# Reading an antibody interface against an archease, mutation by mutation

The target is an archease domain-containing protein from Candidatus Lokiarchaeota.

Target sequence: MEKNNLFSGYEFLNHPADVWVHAWGKTFEEAIENCVYSLMETMFEGSIIESKITRDIVIEEETKGSLLVAFLSEFLYIFDTDYLIFNHVKIDPIITNSAGKIELHAKCQGEVFDQLKHIPDIEVKAITYSYLEINEEKNRTEIKIVYDI

Starting antibody Fv, with VH and VL each numbered sequentially: VH: EVQLLESGGGVVQPGGSLRLSCAASGFSFLVSTMNWVRQAPGRGLEWVSAIRGISGTTYYADSVKGRFTISRDNSKNTLYLQMNSLRAEDTAVYYCAKTKSQFFGGGFVSWFEYWGQGTLVTVSS VL: DIVMTQSPLSLPVTPGEPASISCRSSQSLLSSGGYNLLDWYLQKPGQSPQLLIYLASNRYSGVPDRFSGSGSGTDFTLKISRVEAEDVGVYYCMQGLQYPRTFGQGTRLEIK

A model of the two together, with the target as the first chain:
Amino acid sequence: MEKNNLFSGYEFLNHPADVWVHAWGKTFEEAIENCVYSLMETMFEGSIIESKITRDIVIEEETKGSLLVAFLSEFLYIFDTDYLIFNHVKIDPIITNSAGKIELHAKCQGEVFDQLKHIPDIEVKAITYSYLEINEEKNRTEIKIVYDI
Amino acid sequence: EVQLLESGGGVVQPGGSLRLSCAASGFSFLVSTMNWVRQAPGRGLEWVSAIRGISGTTYYADSVKGRFTISRDNSKNTLYLQMNSLRAEDTAVYYCAKTKSQFFGGGFVSWFEYWGQGTLVTVSS
Amino acid sequence: DIVMTQSPLSLPVTPGEPASISCRSSQSLLSSGGYNLLDWYLQKPGQSPQLLIYLASNRYSGVPDRFSGSGSGTDFTLKISRVEAEDVGVYYCMQGLQYPRTFGQGTRLEIK
Repeated sequence: MEKNNLFSGYEFLNHPADVWVHAWGKTFEEAIENCVYSLMETMFEGSIIESKITRDIVIEEETKGSLLVAFLSEFLYIFDTDYLIFNHVKIDPIITNSAGKIELHAKCQGEVFDQLKHIPDIEVKAITYSYLEINEEKNRTEIKIVYDI
Repeated sequence: EVQLLESGGGVVQPGGSLRLSCAASGFSFLVSTMNWVRQAPGRGLEWVSAIRGISGTTYYADSVKGRFTISRDNSKNTLYLQMNSLRAEDTAVYYCAKTKSQFFGGGFVSWFEYWGQGTLVTVSS
Repeated sequence: DIVMTQSPLSLPVTPGEPASISCRSSQSLLSSGGYNLLDWYLQKPGQSPQLLIYLASNRYSGVPDRFSGSGSGTDFTLKISRVEAEDVGVYYCMQGLQYPRTFGQGTRLEIK
């Protein structure tokens, strides 16, 4: 199965100081999954990450923009606190809950970071709202987002 | 449009030094792993060195370790290869190559997506 | 280091006929993610190398569909269904599994 093609993938855009990402998918959920993969590439390029641990993530926010930033930020937090890194992310269809907020449920797979196996690359300080774009079409969603380094 | 333009090749005596440059445009140089690959006249391709984006982690073939230094200037989108203690067997066309990386479940995959035109280094007495 | 061995090293072909190039690695190139980290490059006369096939079987953008790659683990094949004059050059396989990156010796395809 191809991960990076016309219908699903990510690429890095040219930015002088920070990491600028363009991610796309058939759905908003798939485009977000590709943002996670771009974040893992940013932080751990060249590392083999195995599926030894499953972690569930639930995020609730007011807007799709804040949901995206909060969800990606969770991966930074989990790495800082639990040293977990991920090779697979599956997002269930995003729903609006009874409180009127947007709710994201994800099942993530990965393992504990091991400095003998994994090679850290770029420290990501924050997921930002800078140049944030979310463009949703019938069978295609595109996201542009900046990771502060 | 992606461009990789090597320069700095020339003729040098054994034991001499030479510095190669590769000017890059049309892609995110900052996050891209860059490579030098060489080809001796009439011979096959040999990977020489790589340098990761911002981290600057470097890798070298055993044949050049300790003599060659790869570096980059991200503000100028330029890759360098400092070649010291040159030997006759270092005679080759030197290519700059951009790695394309992709994250797939289970890890990263990568290949050389774009190549420059090469610059010739001749080491002769 | 992973040793890459190509055969044949010289491949004269009549135009319009098929061609097949073999690449064998000294260890498996199958990643934990289920991808074979084997790429094919073509160097046409007087030119720099260009990517043809990545991850064993995926044609790069703009590569004609007469080119196909197959194989897994240690044994890989590049096929050209109908050789054309523009296909002349040297074909290299390369492994992307580990550093140092290593190439096969090259297969020179010529029109006879």

All structures and binding effects described here were computed, and none was measured.

## 1. VH Ser101Arg + Phe103Leu

Both mutations lay in CDR-H3. Ser101 hydrogen-bonded to target Glu45. Phe103 packed against target Tyr10, Tyr37, Met40 and Asn87, and its backbone hydrogen-bonded to Tyr10.

The pair was predicted to impair binding, so the starting design remained the incumbent. No reliable binding arrangement emerged. Arginine may have been too bulky for the serine's place, or leucine too small to replace the ring.

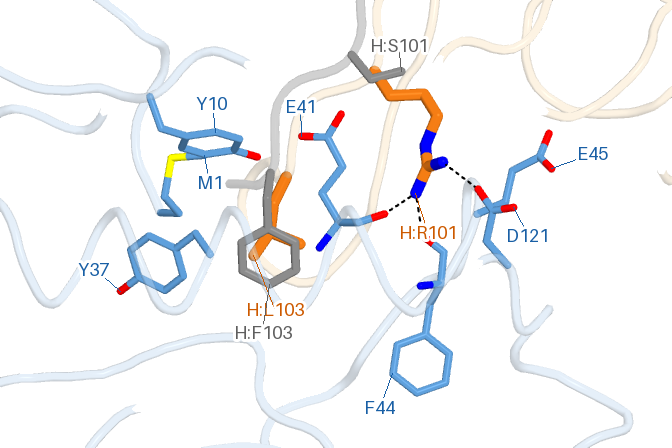
VH Ser101Arg + Phe103Leu near target Tyr10, Tyr37, Glu41, Phe44 and Glu45, with old side chains gray, new ones orange and target residues blue. Here and below, any dashes link polar atoms that lie close in one sampled model; the text follows the consensus of the predictions, so the two can differ.

## 2. VH Leu30Ile + Phe103Leu

Leu30, in CDR-H1, only grazed the target from His15 to Asp18. Its mutation was paired with the same replacement of Phe103.

Predicted binding was again impaired, and the complex could not be modelled with confidence. Phe103Leu, common to both designs, was the natural suspect, since leucine lacks a flat face for the target's tyrosines. It was never tested alone, however.

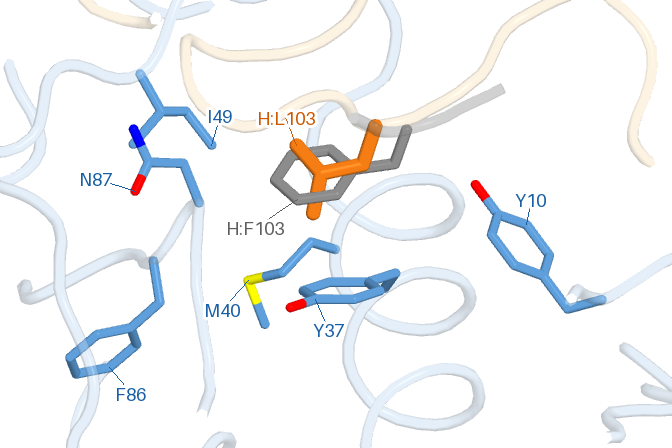
VH Phe103Leu beside target Tyr10, Tyr37, Met40 and Asn87.

## 3. VH Ser28Arg + Phe104Val

Ser28, in CDR-H1, rested on target Phe12 and hydrogen-bonded to the backbone of Leu13. Phe104, in CDR-H3, lay against target Glu2 and Lys3.

These mutations were predicted to impair binding and were dropped. The antibody found no dependable placement. A long, charged arginine might have fitted poorly beside Phe12, but the valine could also have been responsible.

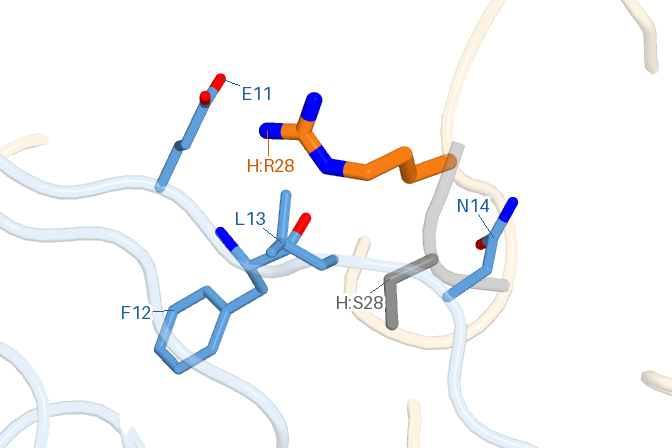
VH Ser28Arg beside target Glu11, Phe12, Leu13 and Asn14.

## 4. VH Ser101Asn + Phe108Gly

Ser101 supplied a hydrogen bond to target Glu45. Phe108, also in CDR-H3, covered target Met40, Glu41 and Phe44 in a helix, and Glu45, Gly46 and Ser47 in the following loop.

The incumbent stayed, as this design was predicted to impair binding. Its docking was uncertain. Glycine removed the whole ring and allowed more backbone freedom, a plausible cost, although asparagine may have contributed.

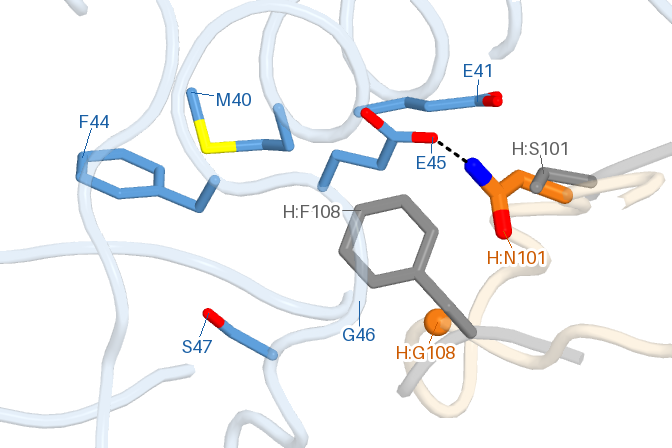
VH Ser101Asn + Phe108Gly near target Met40, Glu41 and Phe44 through Ser47.

## 5. VH Ser28His + Arg52Leu + Gln102Phe + Gly105Glu

Arg52, in CDR-H2, formed salt bridges with target Glu45 and Asp121 and hydrogen-bonded to the Glu45 backbone. Ser28 touched target Phe12 and Leu13, Gln102 hydrogen-bonded to target Asn4, and Gly105 had no lasting contact.

Together the mutations were predicted to impair binding, and none was kept. The model offered no trustworthy complex. Removing a positive charge and adding a negative one probably suited this acidic surface poorly, though no single mutation could be blamed.

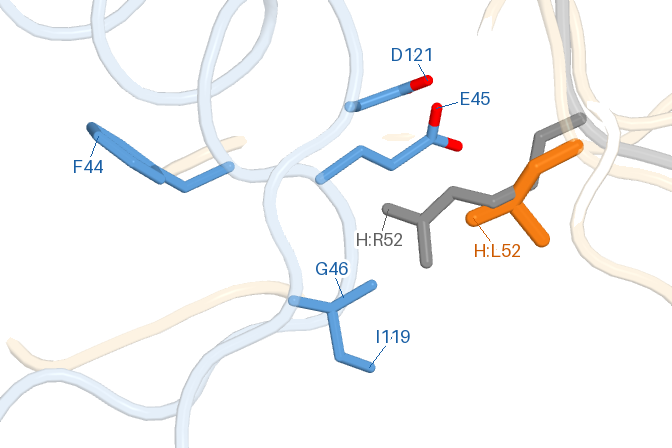
VH Arg52Leu near target Glu45, Gly46, Ile119 and Asp121.

## 6. VH Tyr59Phe

Tyr59, in CDR-H2, just brushed target Ile119.

Removing its hydroxyl left predicted binding essentially unchanged, and the incumbent stood. Phe59 made no persistent contact. Elsewhere, VH Arg52 lost its salt bridge to target Asp121 but reached Ile119, among other shifts. The hydroxyl apparently mattered little at this edge of the interface.

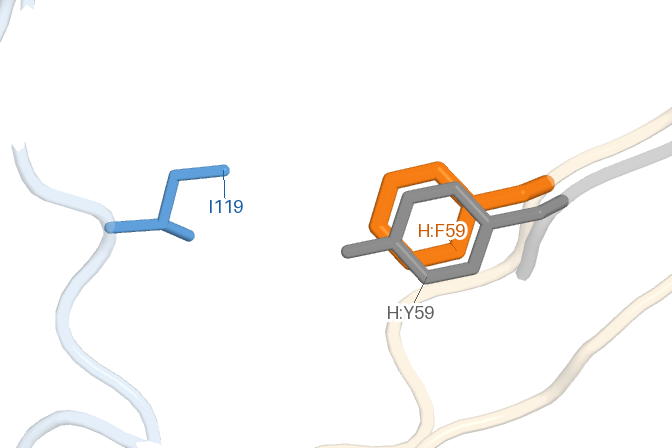
VH Tyr59Phe beside target Ile119.

## 7. VH Gln102His

Gln102, in CDR-H3, packed against and hydrogen-bonded to Asn4, near the target's N-terminus.

Histidine was predicted to improve binding, and this design became the incumbent. His102 left Asn4 for target Phe7, Ser8 and Tyr10. Phe7 also gained contacts with VH Phe104, VL Tyr54 and VL Leu55. A compact, polar ring probably suited this mixture of aromatic and polar groups, helping both chains to gather around Phe7.

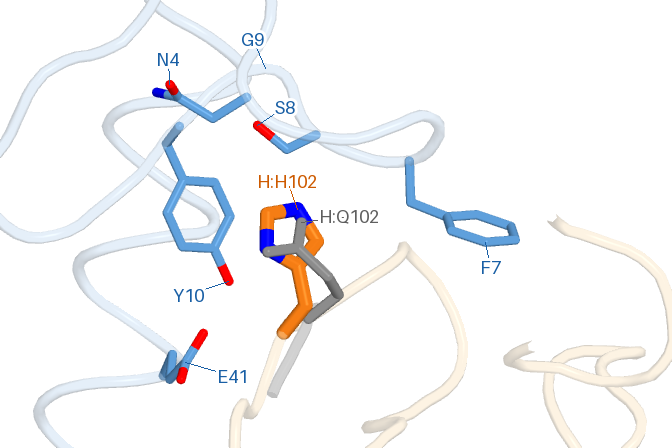
VH Gln102His among target Asn4, Phe7, Ser8 and Tyr10.

## 8. VH Ser28Ala + Ser101Gly + His102Phe + Phe108Leu

In the incumbent, Ser28 skimmed target Leu13 and Asn14, while Ser101 hydrogen-bonded to Glu41 and Glu45. His102 lay on target Phe7, Ser8 and Tyr10, and Phe108 spanned Glu41 and Phe44 through Ser47.

This combination was predicted to impair binding severely and was discarded. No convincing arrangement remained. CDR-H3 had given up a hydroxyl, a polar ring and an aromatic surface at once, and their separate costs could not be resolved.

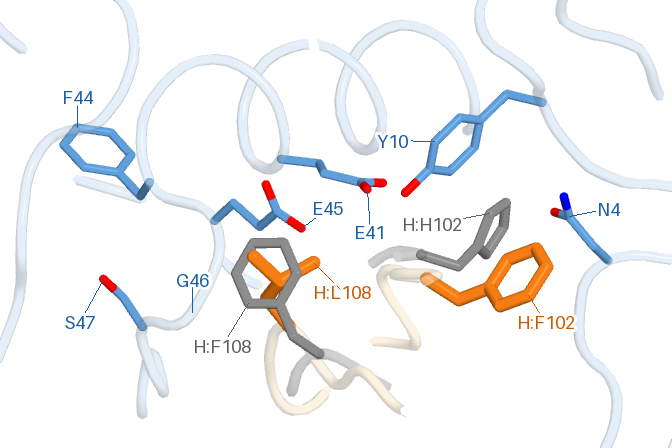
VH His102Phe + Phe108Leu near target Tyr10, Glu41, Phe44 and Glu45.

## 9. VH Thr33Val + VL Leu55Val

Thr33, in CDR-H1, now made only glancing contact with target Glu45. Leu55, in CDR-L2, packed on target Phe7.

The prediction was for impaired binding, which left the incumbent in place. Val33 still only grazed Glu45, while Val55 lost Phe7. So did VH His102, VH Phe104 and VL Tyr54, and His102 touched target Asn4 instead. The likely cost was the breakup of the cluster around Phe7, whichever mutation triggered it.

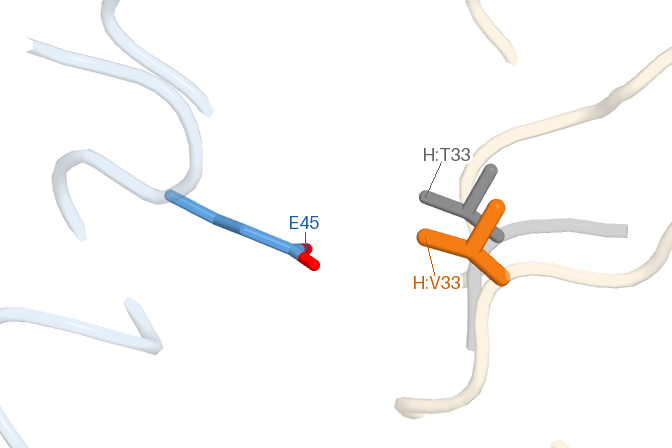
VH Thr33Val beside target Glu45.

## 10. VH Arg52Lys + Phe104Pro

Arg52 paired with the charges of target Glu45 and Asp121 and hydrogen-bonded to the Glu45 backbone. Phe104 lay on target Phe7.

A new incumbent resulted, with the pair predicted to improve binding. Lys52 kept the backbone hydrogen bond and packed on Asp121, but without the salt bridges. Pro104 retained Phe7. The contacts did not explain the gain; proline may have steadied CDR-H3, or the slimmer lysine may have fitted better.

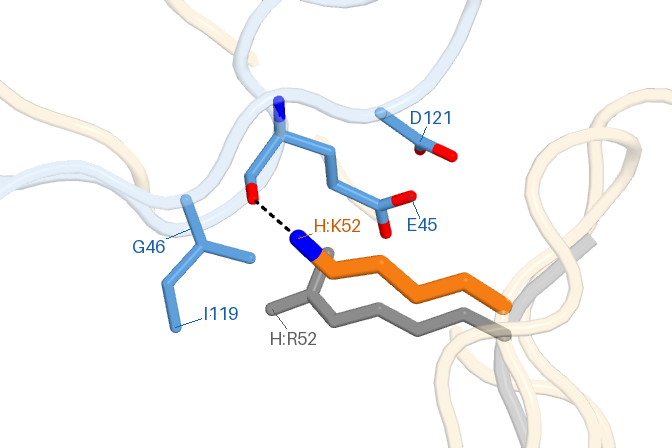
VH Arg52Lys near target Glu45, Gly46, Ile119 and Asp121.

## 11. VH Ile54Lys + VL Leu55Val

Ile54, in CDR-H2, made hydrophobic contact with target Ile122 and Ile149. VL Leu55 still touched target Phe7.

This design was predicted to improve binding, and both mutations were carried forward. Lys54 kept Ile122, gave up Ile149 and hydrogen-bonded through its backbone to target Asp121. VH Lys52 gained a hydrogen bond to the target Ile119 backbone. This time Val55 held Phe7, joined by VL Asn58, so the shorter side chain did not inevitably break that cluster. Lysine plausibly offered both a hydrocarbon stem for Ile122 and a favorable charge near Asp121, although its effect was not isolated.

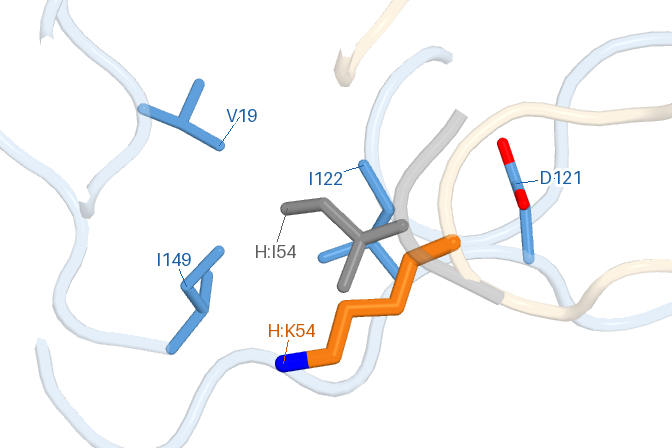
VH Ile54Lys near target Val19, Asp121, Ile122 and Ile149.

## 12. VH Lys52Arg + Gly105Pro

Lys52 hydrogen-bonded to the backbones of target Glu45 and Ile119 and packed on Glu45 and Asp121. Gly105, in CDR-H3, lightly touched target Tyr37 and Asn87.

Binding was predicted to be impaired, and neither mutation was adopted. Yet Arg52 preserved both hydrogen bonds and added packing on Ile119, while Pro105 settled against Tyr37. VH Phe108 lost target Met40, but the contacts gave no clear explanation. The result was consistent with a preference for lysine at 52, without establishing one.

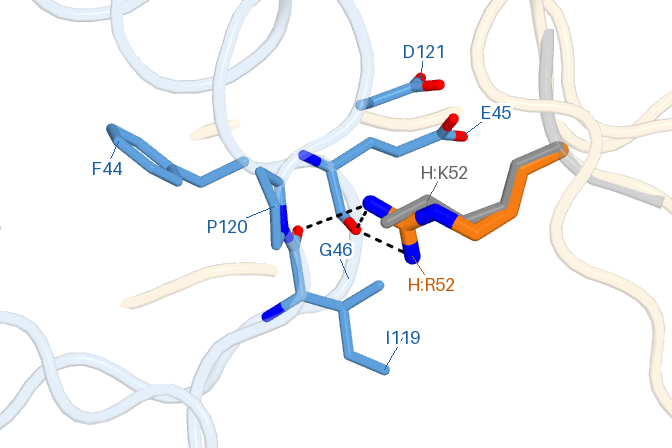
VH Lys52Arg near target Glu45, Ile119, Pro120 and Asp121.

## 13. VH Ser28Ala + Phe112Leu

Ser28 made faint contact with target Phe12, Leu13 and Asn14. Phe112, in CDR-H3, had no stable target partner.

Predicted binding stayed about level, and the incumbent was retained. Ala28 packed on Phe12, while Leu112 stayed clear of the target. VH Lys52 lost its packing on target Glu45, and VH Lys54 its backbone hydrogen bond to Asp121. Small gains and losses may have cancelled.

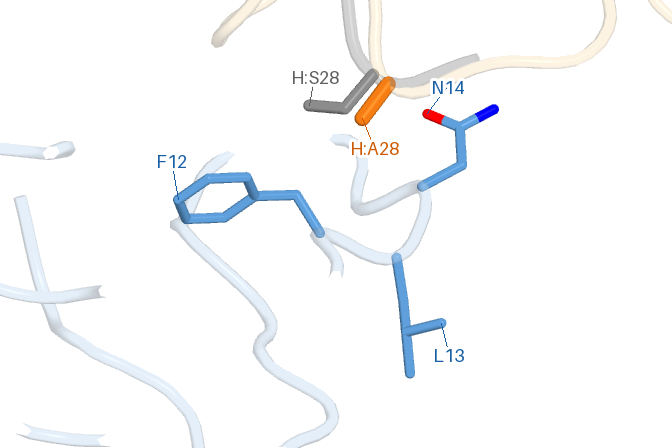
VH Ser28Ala beside target Phe12, Leu13 and Asn14.

## 14. VH Phe108Val

Phe108 stretched across target Met40, Glu41 and Phe44 through Ser47.

This single mutation was predicted to impair binding greatly and was rejected. The antibody could no longer be placed with confidence. Valine was probably too short to cover the junction of helix and loop. Together with the designs containing glycine or leucine here, this suggested that the broad ring mattered beyond simple hydrophobicity.

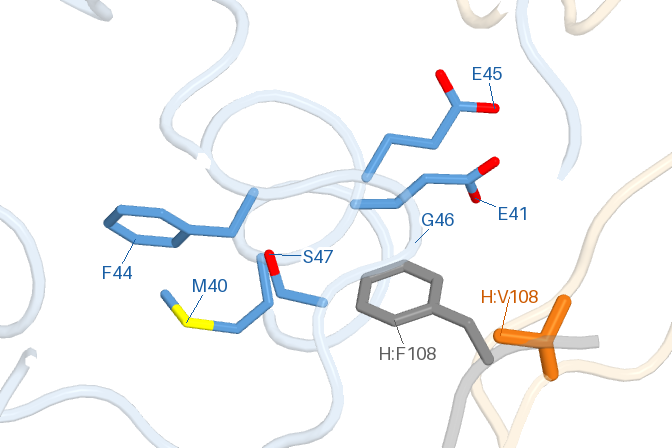
VH Phe108Val near target Met40, Glu41 and Phe44 through Ser47.

## 15. VH Ser28Ala + Thr33Val + Gly105Pro + Phe112Leu

Ser28 skimmed target Phe12 through Asn14, and Thr33 hydrogen-bonded to target Glu45. Gly105 brushed target Tyr37 and Asn87, while Phe112 had no steady partner.

The combination was predicted to improve binding and replaced the incumbent. Ala28 packed on Phe12, Val33 on Glu45, and Pro105 on target Leu6 and Tyr37; Leu112 remained out of contact. VH Lys52 gained a salt bridge to Glu45, and VH Ser101 and Phe103 gained packing on target Glu41. Some contacts disappeared, including that of VH Phe108 with target Met40.

Since Ser28Ala + Phe112Leu had been neutral, the gain probably involved Thr33Val, Gly105Pro or both. Each had appeared in an unfavorable pair, a reminder that a combination's outcome need not apply to every member.

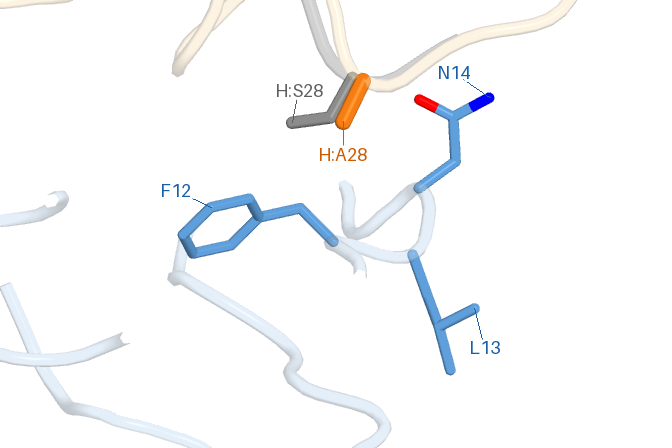
VH Ser28Ala near target Phe12, Leu13 and Asn14.

## What the predictions favor against this target

Design 15 was the best overall, with a confidently modelled interface and greatly improved predicted binding over the start. It carried VH Ser28Ala + Thr33Val + Arg52Lys + Ile54Lys + Gln102His + Phe104Pro + Gly105Pro + Phe112Leu, and VL Leu55Val.

Final sequence: VH: EVQLLESGGGVVQPGGSLRLSCAASGFAFLVSVMNWVRQAPGRGLEWVSAIKGKSGTTYYADSVKGRFTISRDNSKNTLYLQMNSLRAEDTAVYYCAKTKSHFPPGGFVSWLEYWGQGTLVTVSS VL: DIVMTQSPLSLPVTPGEPASISCRSSQSLLSSGGYNLLDWYLQKPGQSPQLLIYVASNRYSGVPDRFSGSGSGTDFTLKISRVEAEDVGVYYCMQGLQYPRTFGQGTRLEIK

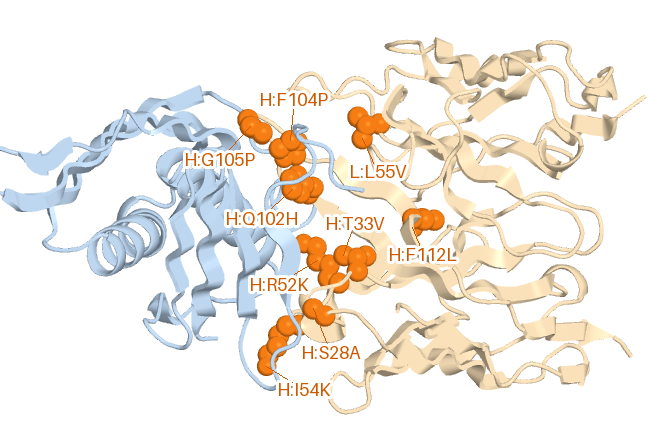
The whole final complex, with the target pale blue, the binder pale orange and side chains that differ from the start as orange spheres.

The predictions favored aromatic rings against the target's helix and adjoining loop. The evidence was firmest for VH Phe108, which finished on target Glu45 and Gly46, and suggestive for VH Phe103, beside target Tyr37, Met40 and Phe44.

They also favored surrounding target Phe7. VH His102 was the only isolated improvement, and its polar ring finally hydrogen-bonded to the target Ser8 backbone. VH Pro104 and Val109 and VL Tyr35, Tyr54, Val55 and Asn58 completed that cluster, with VH Pro105 on neighboring Leu6.

Near target Glu45 and Asp121, the favored designs had lysines at VH 52 and 54 and a small hydrogen-bond donor, serine, at VH 101. Target Phe12 accepted a small side chain at VH 28, with Val31 alongside.

The clearest thing to avoid was shrinking VH Phe108. On evidence from combined mutations only, the predictions also discouraged shrinking VH Phe103, replacing VH Ser101, enlarging VH 28, removing the charge at VH 52 and loosening the packing around target Phe7.